# A nanobody against ribosomal protein uS17, mutation by mutation

The target is small ribosomal subunit protein uS17 from Syntrophotalea carbinolica: MSKIRGNRKTRVGVVISDKMDKTVVVKVDQMVKHPIYKKYIKRRVTFKAHDEENRCNVGDKVSVVETRPLSRDKRWRVREILEKNVIL

The starting nanobody is: QVQLVESGGGLVQAGGSLRLSCAASGYTDSIAEMGWYRQAPGKERELVAGISLGRGTIYYADSVKGRFTISRDNAKNTVYLQMNSLKPEDTAVYYCAAIIYGDPDYAYWGQGTQVTVSS

Predicted complex (target, then binder):
Amino acid sequence: MSKIRGNRKTRVGVVISDKMDKTVVVKVDQMVKHPIYKKYIKRRVTFKAHDEENRCNVGDKVSVVETRPLSRDKRWRVREILEKNVIL
Amino acid sequence: QVQLVESGGGLVQAGGSLRLSCAASGYTDSIAEMGWYRQAPGKERELVAGISLGRGTIYYADSVKGRFTISRDNAKNTVYLQMNSLKPEDTAVYYCAAIIYGDPDYAYWGQGTQVTVSS
């Protein structure tokens, strides 16, 4: 049995670009441990995520899941739109 | 960095039409979305219509669907709101708004234009 899938990671972020077909750029704040001070600091990362149906727009809050590489720069897929930012 | 100027408001009788314009200037290539809000006296500001400049996605509030049409100029610097079949309930100050690529948490707003629909 095993419902435990491997180590596919999920993240929550905000869409900052929707210019590409079926691809969005997502901004995520990430907590990383400082190697000297042994405390966590906030680091902002951006990455491309697959959006098969072109559903995301800039400002949307999304959940993304790590996937097999879809291209050189695309290893994430939009799992769910958590908050639709149709409000400006 | 981005400036928005609304125009086209005015007084109109119920059933009439108005066309609002929002001209953007400044760093306009960075604009990701534009839209229209309205605020009637004593009420909260509400989103009326919006358009994504990247994908062309369009949104309308339920109260205006079928009566209002949002569109944009080919030059991408001006967004229009065609308001048909106007009702007294549409009376409000209408505001143009925009968000930019890379920093969607910050919105730019115009000064507002008054629309008054009389019976």

The site on the target includes a strand from Val14 to Ser17, the loop after it carrying Asp18 and Lys19, a stretch from Asp51 to Gly59, and the largely hydrophobic tail, Asn85 to Leu88. Numbering is sequential along each chain, with no antibody scheme.

All structures and effects on binding here are computed, not measured. Every mutation is in the binder, and each variant is compared with the baseline, the best design up to that point.

## Glycine 35 to leucine, tyrosine 101 to histidine

The predicted effect of this pair is unfavorable for binding. Leu35 in CDR1 reaches target Asn85, but in CDR3 the smaller His101 keeps only target Lys19, where tyrosine also covered Ser17 and Val58. That lost packing may outweigh the gain.

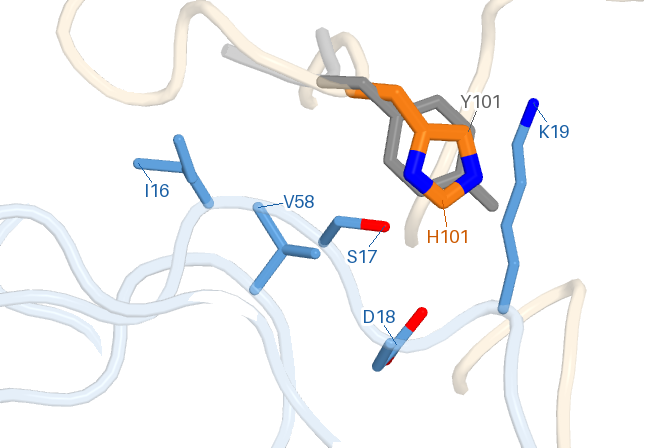
Tyrosine 101 to histidine near target Ser17, Lys19 and Val58, with the old side chain gray, the new one orange and the target's residues blue. Here and below, any dashes link polar atoms that lie close in one sampled model; the text counts only contacts that most of the models share.

## Isoleucine 99 to arginine, glycine 102 to phenylalanine

Two changes are made to CDR3, and the computed outcome is an improvement. Arg99 keeps isoleucine's packing on target Val58, adds Ile87, and hydrogen-bonds to the backbone of Val58 and Asn85. Phe102 preserves glycine's backbone hydrogen bond with target Ile16 while laying a ring over Ile16 and Ser17. Either could be responsible, and both enter the baseline.

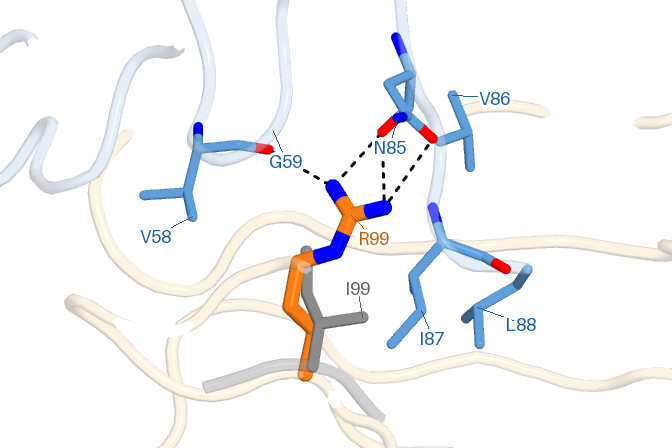
Isoleucine 99 to arginine, with target Val58, Asn85 and Ile87.

## Methionine 34 to phenylalanine, glycine 35 to valine, glycine 54 to histidine, arginine 55 to leucine

In the model, this variant binds far less favorably than the baseline, with no reliable placement on the target. The binder's Arg55, in CDR2, normally forms a salt bridge with target Asp51 and hydrogen-bonds to Asn54 and the backbone of Asp18, Met20, Thr23 and Cys56. Leucine can make none of these bonds, which makes it the leading suspect.

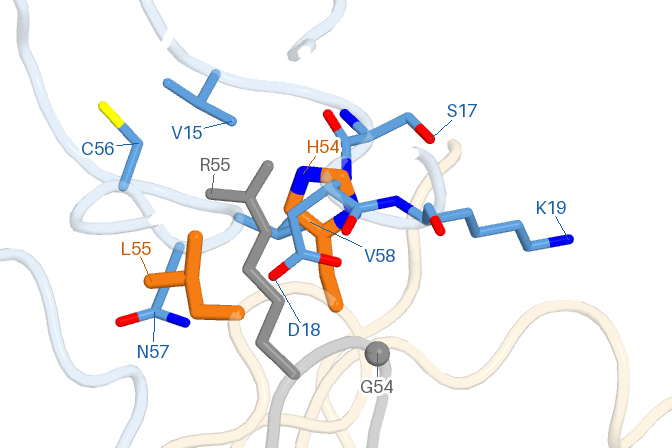
Arginine 55 to leucine and glycine 54 to histidine, laid onto the earlier design's pose near target Asp18 and Cys56.

## Arginine 55 to glutamine, tyrosine 101 to histidine

Once these are in the sequence, predicted affinity is much lower, and the docking becomes uncertain. Glutamine is polar, but lacks the reach and charge that arginine brings to target Asp51. His101 may add to the damage.

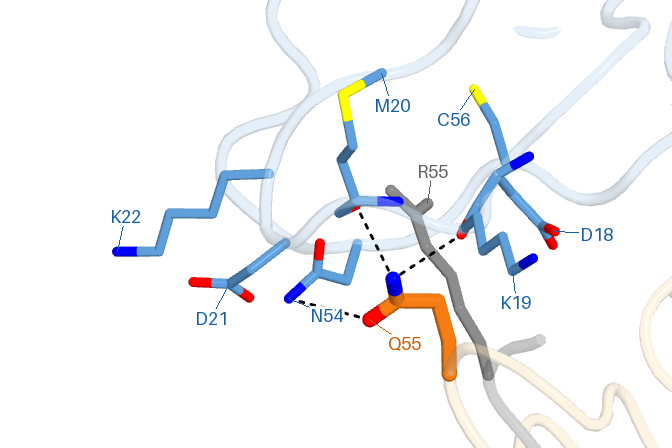
Arginine 55 to glutamine, with target Asp18, Met20 and Asn54.

## Glycine 54 to alanine, tyrosine 101 to arginine

The modelled effect here is unfavorable. Ala54 rests on target Asp18, which glycine only grazed. Arg101 gains a salt bridge to that same aspartate, but gives up target Val58 and brings positive charge close to Lys19, plausibly a poor trade.

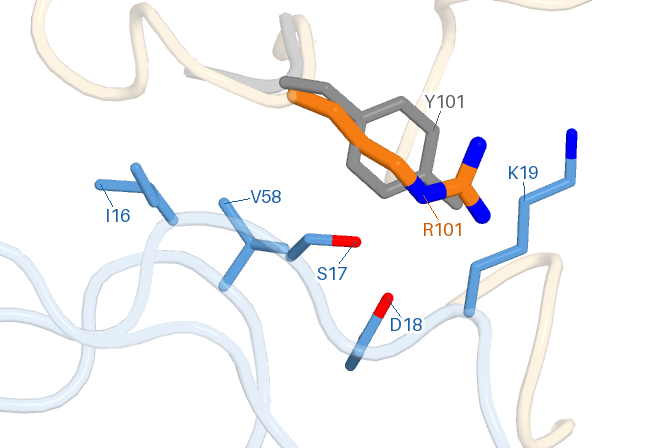
Tyrosine 101 to arginine, with target Asp18, Lys19 and Val58.

## Aspartate 29 to glutamine, glutamate 33 to valine, arginine 55 to lysine, arginine 99 to aspartate

With these changes, the predicted outcome is a steep decline. Lys55 keeps the salt bridge to target Asp51 but loses the backbone bonds to Asp18, Met20 and Thr23, suggesting that charge alone cannot replace arginine's broad guanidinium group. Asp99 also loses target Val58. Val33 adds packing on target Leu88, and Gln29 makes no lasting contact.

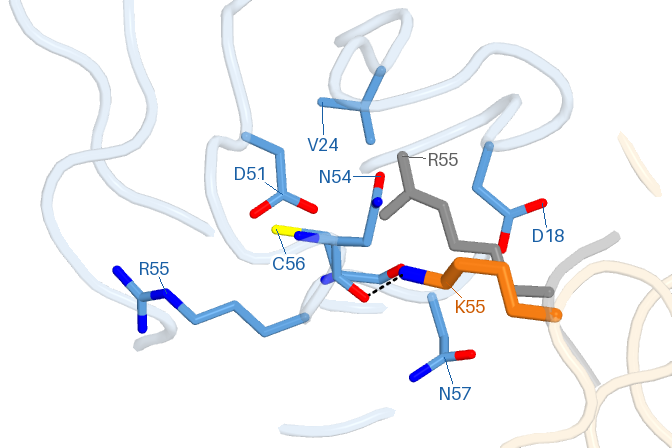
Arginine 55 to lysine, with target Asp18, Asp51 and Cys56.

## Arginine 99 to serine, tyrosine 106 to phenylalanine

This variant is modelled to bind about as favorably as the baseline, which stays in place. Ser99 sheds arginine's hydrogen bonds and only brushes target Leu88, while neither ring at 106 engages the target. Arg99 therefore seems less important than its contacts suggest.

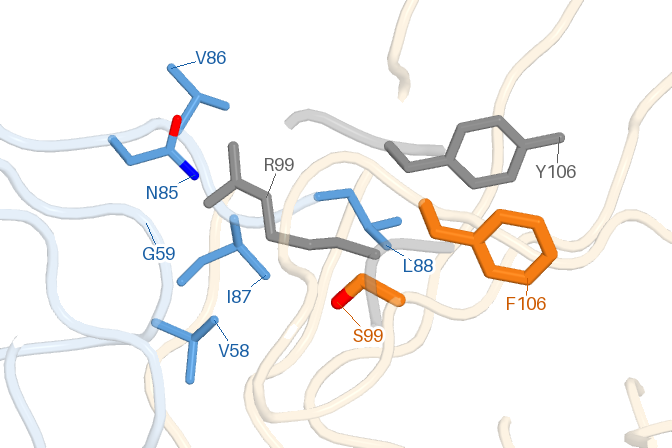
Arginine 99 to serine and tyrosine 106 to phenylalanine, with target Val58 and Asn85 to Leu88.

## Glutamate 33 to glutamine, serine 52 to tyrosine

With Gln33 and Tyr52 in place, expected affinity is higher. Gln33 trades packing on target Ile87 for a hydrogen bond to the Val86 backbone, where an amide can donate as well as accept. Tyr52 exchanges serine's hydrogen bonds to target Asp18 and Asn57 for packing on Asn57 and Val86. The binder's Arg99, Ala107 and Trp109 now meet target Leu88, so the gain may come from a better-seated tail. Both mutations are carried forward.

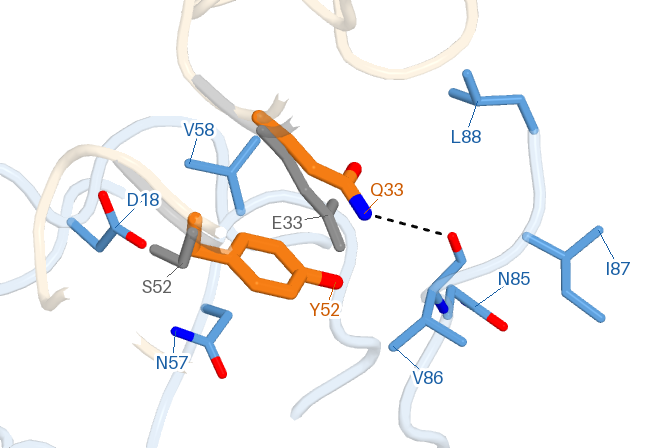
Serine 52 to tyrosine and glutamate 33 to glutamine, with target Asn57, Val86 and Ile87.

## Aspartate 29 to glutamate, tyrosine 52 to leucine, arginine 55 to leucine, alanine 107 to phenylalanine

The computed effect is strongly unfavorable, and the binder finds no convincing position. Leu55 again removes the polar network around target Asp51. Losing the ring at 52, or crowding target Leu88 with Phe107, could also contribute.

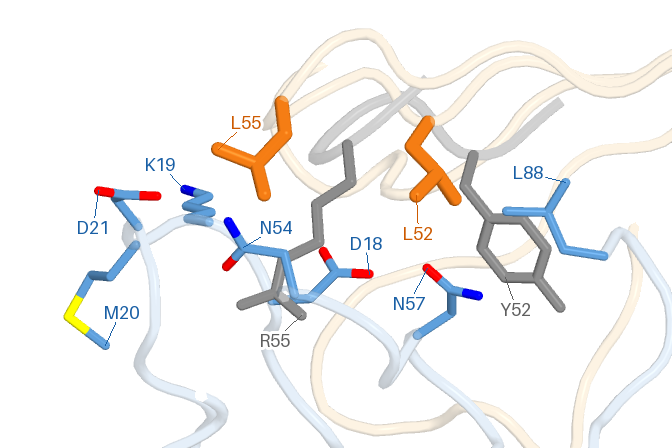
Arginine 55 and tyrosine 52 to leucine, with target Asp18, Asn54 and Asn57.

## Tyrosine 59 to methionine, arginine 99 to leucine

These changes bring a predicted decline. Met59 lets go of target Val86. Leu99 packs on target Ile87 and Leu88 but cannot make arginine's backbone bonds, and the binder's Gln33 and Tyr37 lose theirs to the tail too. Since serine was tolerated at 99, the missing ring at 59 or the broader loosening of the tail may be the cause.

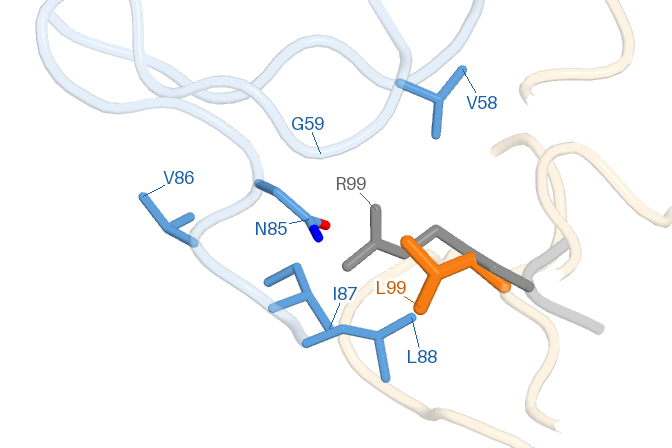
Arginine 99 to leucine, with target Asn85, Ile87 and Leu88.

## Methionine 34 to valine, glycine 50 to alanine, isoleucine 100 to leucine, tyrosine 106 to glycine

In the modelled complex, this variant binds more favorably, and all four mutations join the baseline. The contacts do not explain why. Ala50 now grazes target Val86, position 100 still only skims Val58, and 34 and 106 stay out of contact. An indirect effect on loop shape is possible.

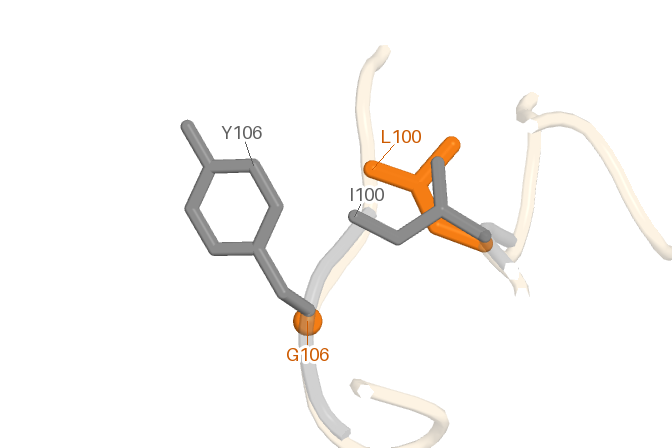
Isoleucine 100 to leucine and tyrosine 106 to glycine, with no target residue close enough to draw.

## Arginine 55 to lysine, threonine 57 to aspartate, tyrosine 59 to lysine, tyrosine 101 to tryptophan

Once these go in, predicted affinity is far lower, with no dependable pose. All four replace contact residues. Besides the change at 55, charges land where the binder's Thr57 hydrogen-bonded to target Asn57 and where Tyr59 covered the nonpolar target Val86, so the blame cannot be divided.

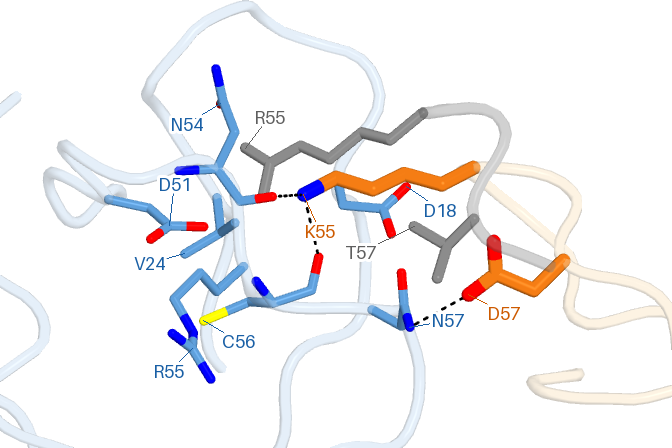
Arginine 55 to lysine and threonine 57 to aspartate, with target Asp51, Asn54 and Asn57.

## Tyrosine 52 to phenylalanine, tyrosine 59 to histidine

The predicted effect is roughly neutral, and the baseline stands. Phe52 keeps target Asn57 and adds Val86, while His59 packs on Val86 as tyrosine did. At both positions, the ring appears to matter more than the hydroxyl.

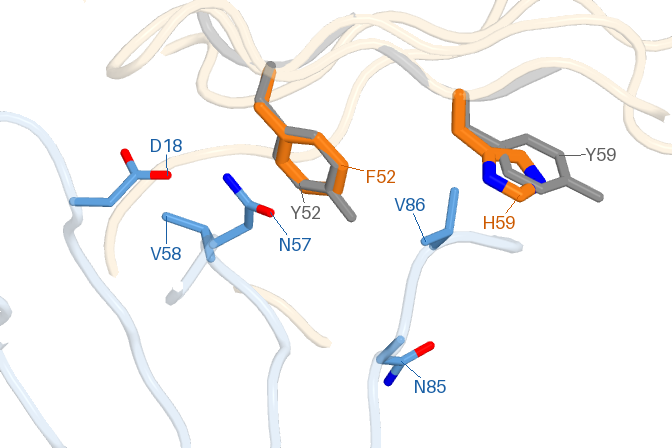
Tyrosine 52 to phenylalanine and tyrosine 59 to histidine, with target Asn57 and Val86.

## Arginine 55 to threonine, arginine 99 to tyrosine

Both arginines are replaced, and the computed outcome is a sharp decline that leaves the pose unresolved. Threonine is probably too short to bridge target Asp18 and Asp51. Tyr99 may also fit poorly between target Val58 and the tail.

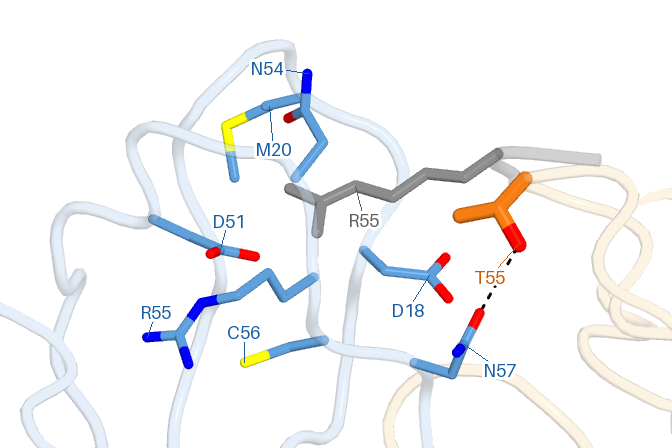
Arginine 55 to threonine, with target Asp18, Asp51 and Asn54.

## Aspartate 29 to phenylalanine, tyrosine 52 to phenylalanine

This variant is predicted to bind about as well as the baseline and is not adopted. Phe52 again covers target Asn57 and Val86. Phe29 finds no partner, and losing aspartate's glancing contact with target Lys19 seems to cost little.

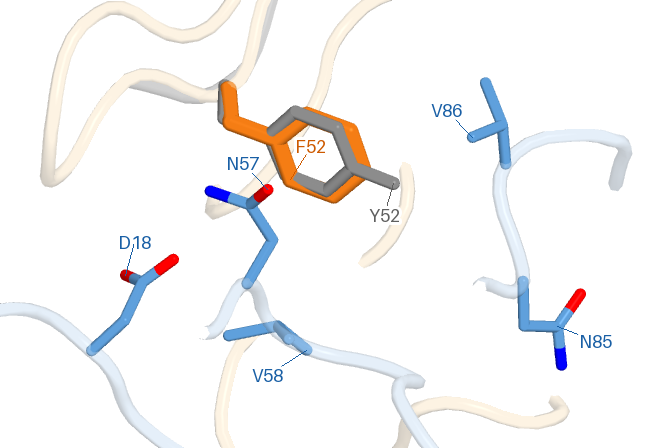
Tyrosine 52 to phenylalanine, with target Asn57 and Val86.

## Alanine 32 to tyrosine, arginine 55 to lysine, tyrosine 101 to valine, phenylalanine 102 to valine

With these in the sequence, expected affinity is much lower, and no trustworthy complex emerges. Lys55 comes with the removal of the rings that covered target Ile16, Ser17 and Lys19. Tyr32 also puts bulk where alanine sat against target Val58. Any of these could contribute.

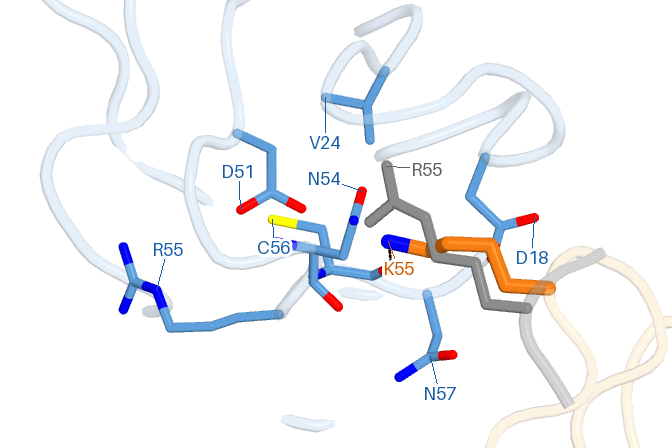
Arginine 55 to lysine, with target Asp18, Asp51 and Asn54.

## Valine 34 to methionine, alanine 50 to glycine, tyrosine 52 to serine, isoleucine 58 to proline

The modelled effect is strongly unfavorable. Three mutations restore starting residues. Ser52 only brushes target Asp18 and Asn57, while Met34 and Gly50 graze Ile87. The binder's Gln33 and Thr57 lose their hydrogen bonds to target Val86 and Asn57, respectively. Pro58 makes no steady contact but may distort CDR2.

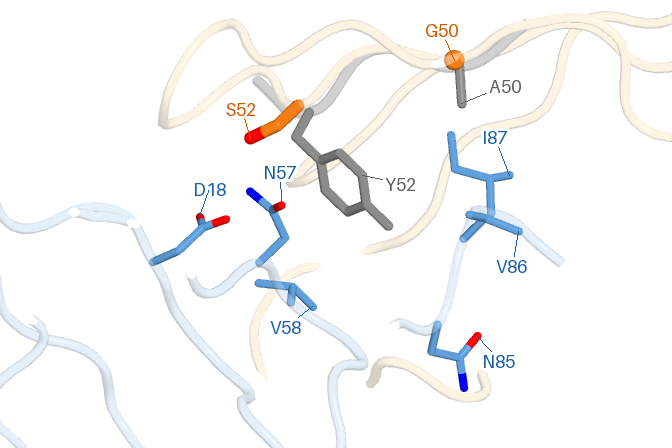
Tyrosine 52 to serine and alanine 50 to glycine, with target Asn57, Val86 and Ile87.

## Arginine 55 to glutamine, tyrosine 59 to alanine

Two changes are made to CDR2, and the predicted outcome is a decline. Gln55 retains packing on target Asn54 and a bond to the Asp18 backbone, but the salt bridge and the other hydrogen bonds disappear. Ala59 scarcely reaches target Val86. Both losses probably count.

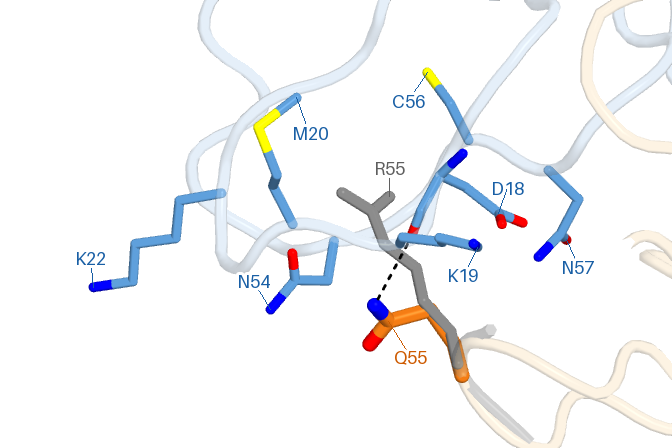
Arginine 55 to glutamine, with target Asp18, Asn54 and Cys56.

## Tyrosine 101 to tryptophan, proline 104 to isoleucine

In the model, this variant binds far less favorably and has no credible placement, even with the binder's Arg55 intact. Tryptophan may be too large for tyrosine's place against target Ser17, Lys19 and Val58. Replacing the proline that rests on target Ile16 may also loosen CDR3.

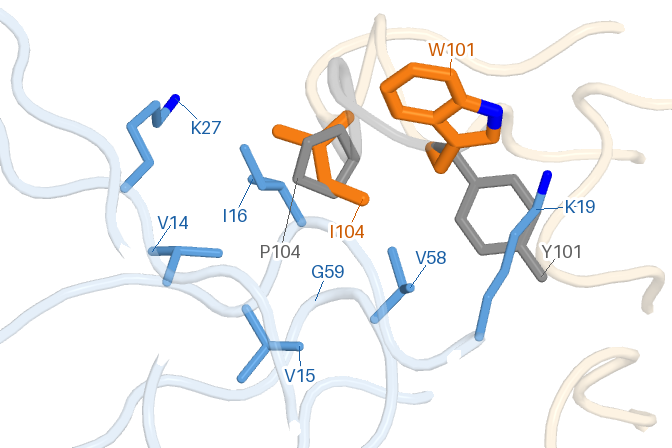
Proline 104 to isoleucine and tyrosine 101 to tryptophan, laid onto the earlier design's pose near target Ile16, Lys19 and Val58.

## The final design

The best design is the baseline carrying Gln33, Val34, Ala50, Tyr52, Arg99, Leu100, Phe102 and Gly106. It is predicted to bind far better than the start, with a confidently modelled interface.

Its sequence is: QVQLVESGGGLVQAGGSLRLSCAASGYTDSIAQVGWYRQAPGKERELVAAIYLGRGTIYYADSVKGRFTISRDNAKNTVYLQMNSLKPEDTAVYYCAARLYFDPDGAYWGQGTQVTVSS

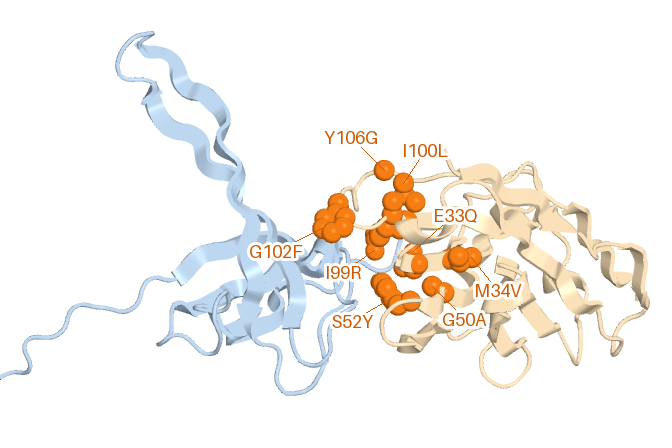
The whole final complex, with the target pale blue, the binder pale orange and side chains that differ from the start as orange spheres.

## What this target wants from a binder

Above all, the predictions favor arginine at binder position 55, pairing with target Asp51 and bonding to the surrounding backbone. Every variant that replaces it fares worse, even with lysine, although each carries other mutations too.

In CDR3, they favor Tyr101 against target Ser17, Lys19 and Val58, with Phe102 and Pro104 covering Ile16. Arg99 bonds to the target backbone, but serine is tolerated there in one variant.

Around target Asn57 and the tail, they favor rings at binder positions 52 and 59, where the hydroxyls seem optional, along with hydrogen bonds from Thr57 and Gln33. The framework's Tyr37 and Leu47, together with Ala107, supply nonpolar cover for target Val86 to Leu88.

The changes to avoid, on these predictions, are shortening or neutralizing residue 55, replacing Tyr101 with either a smaller or a larger side chain, and stripping the rings from 52 and 59.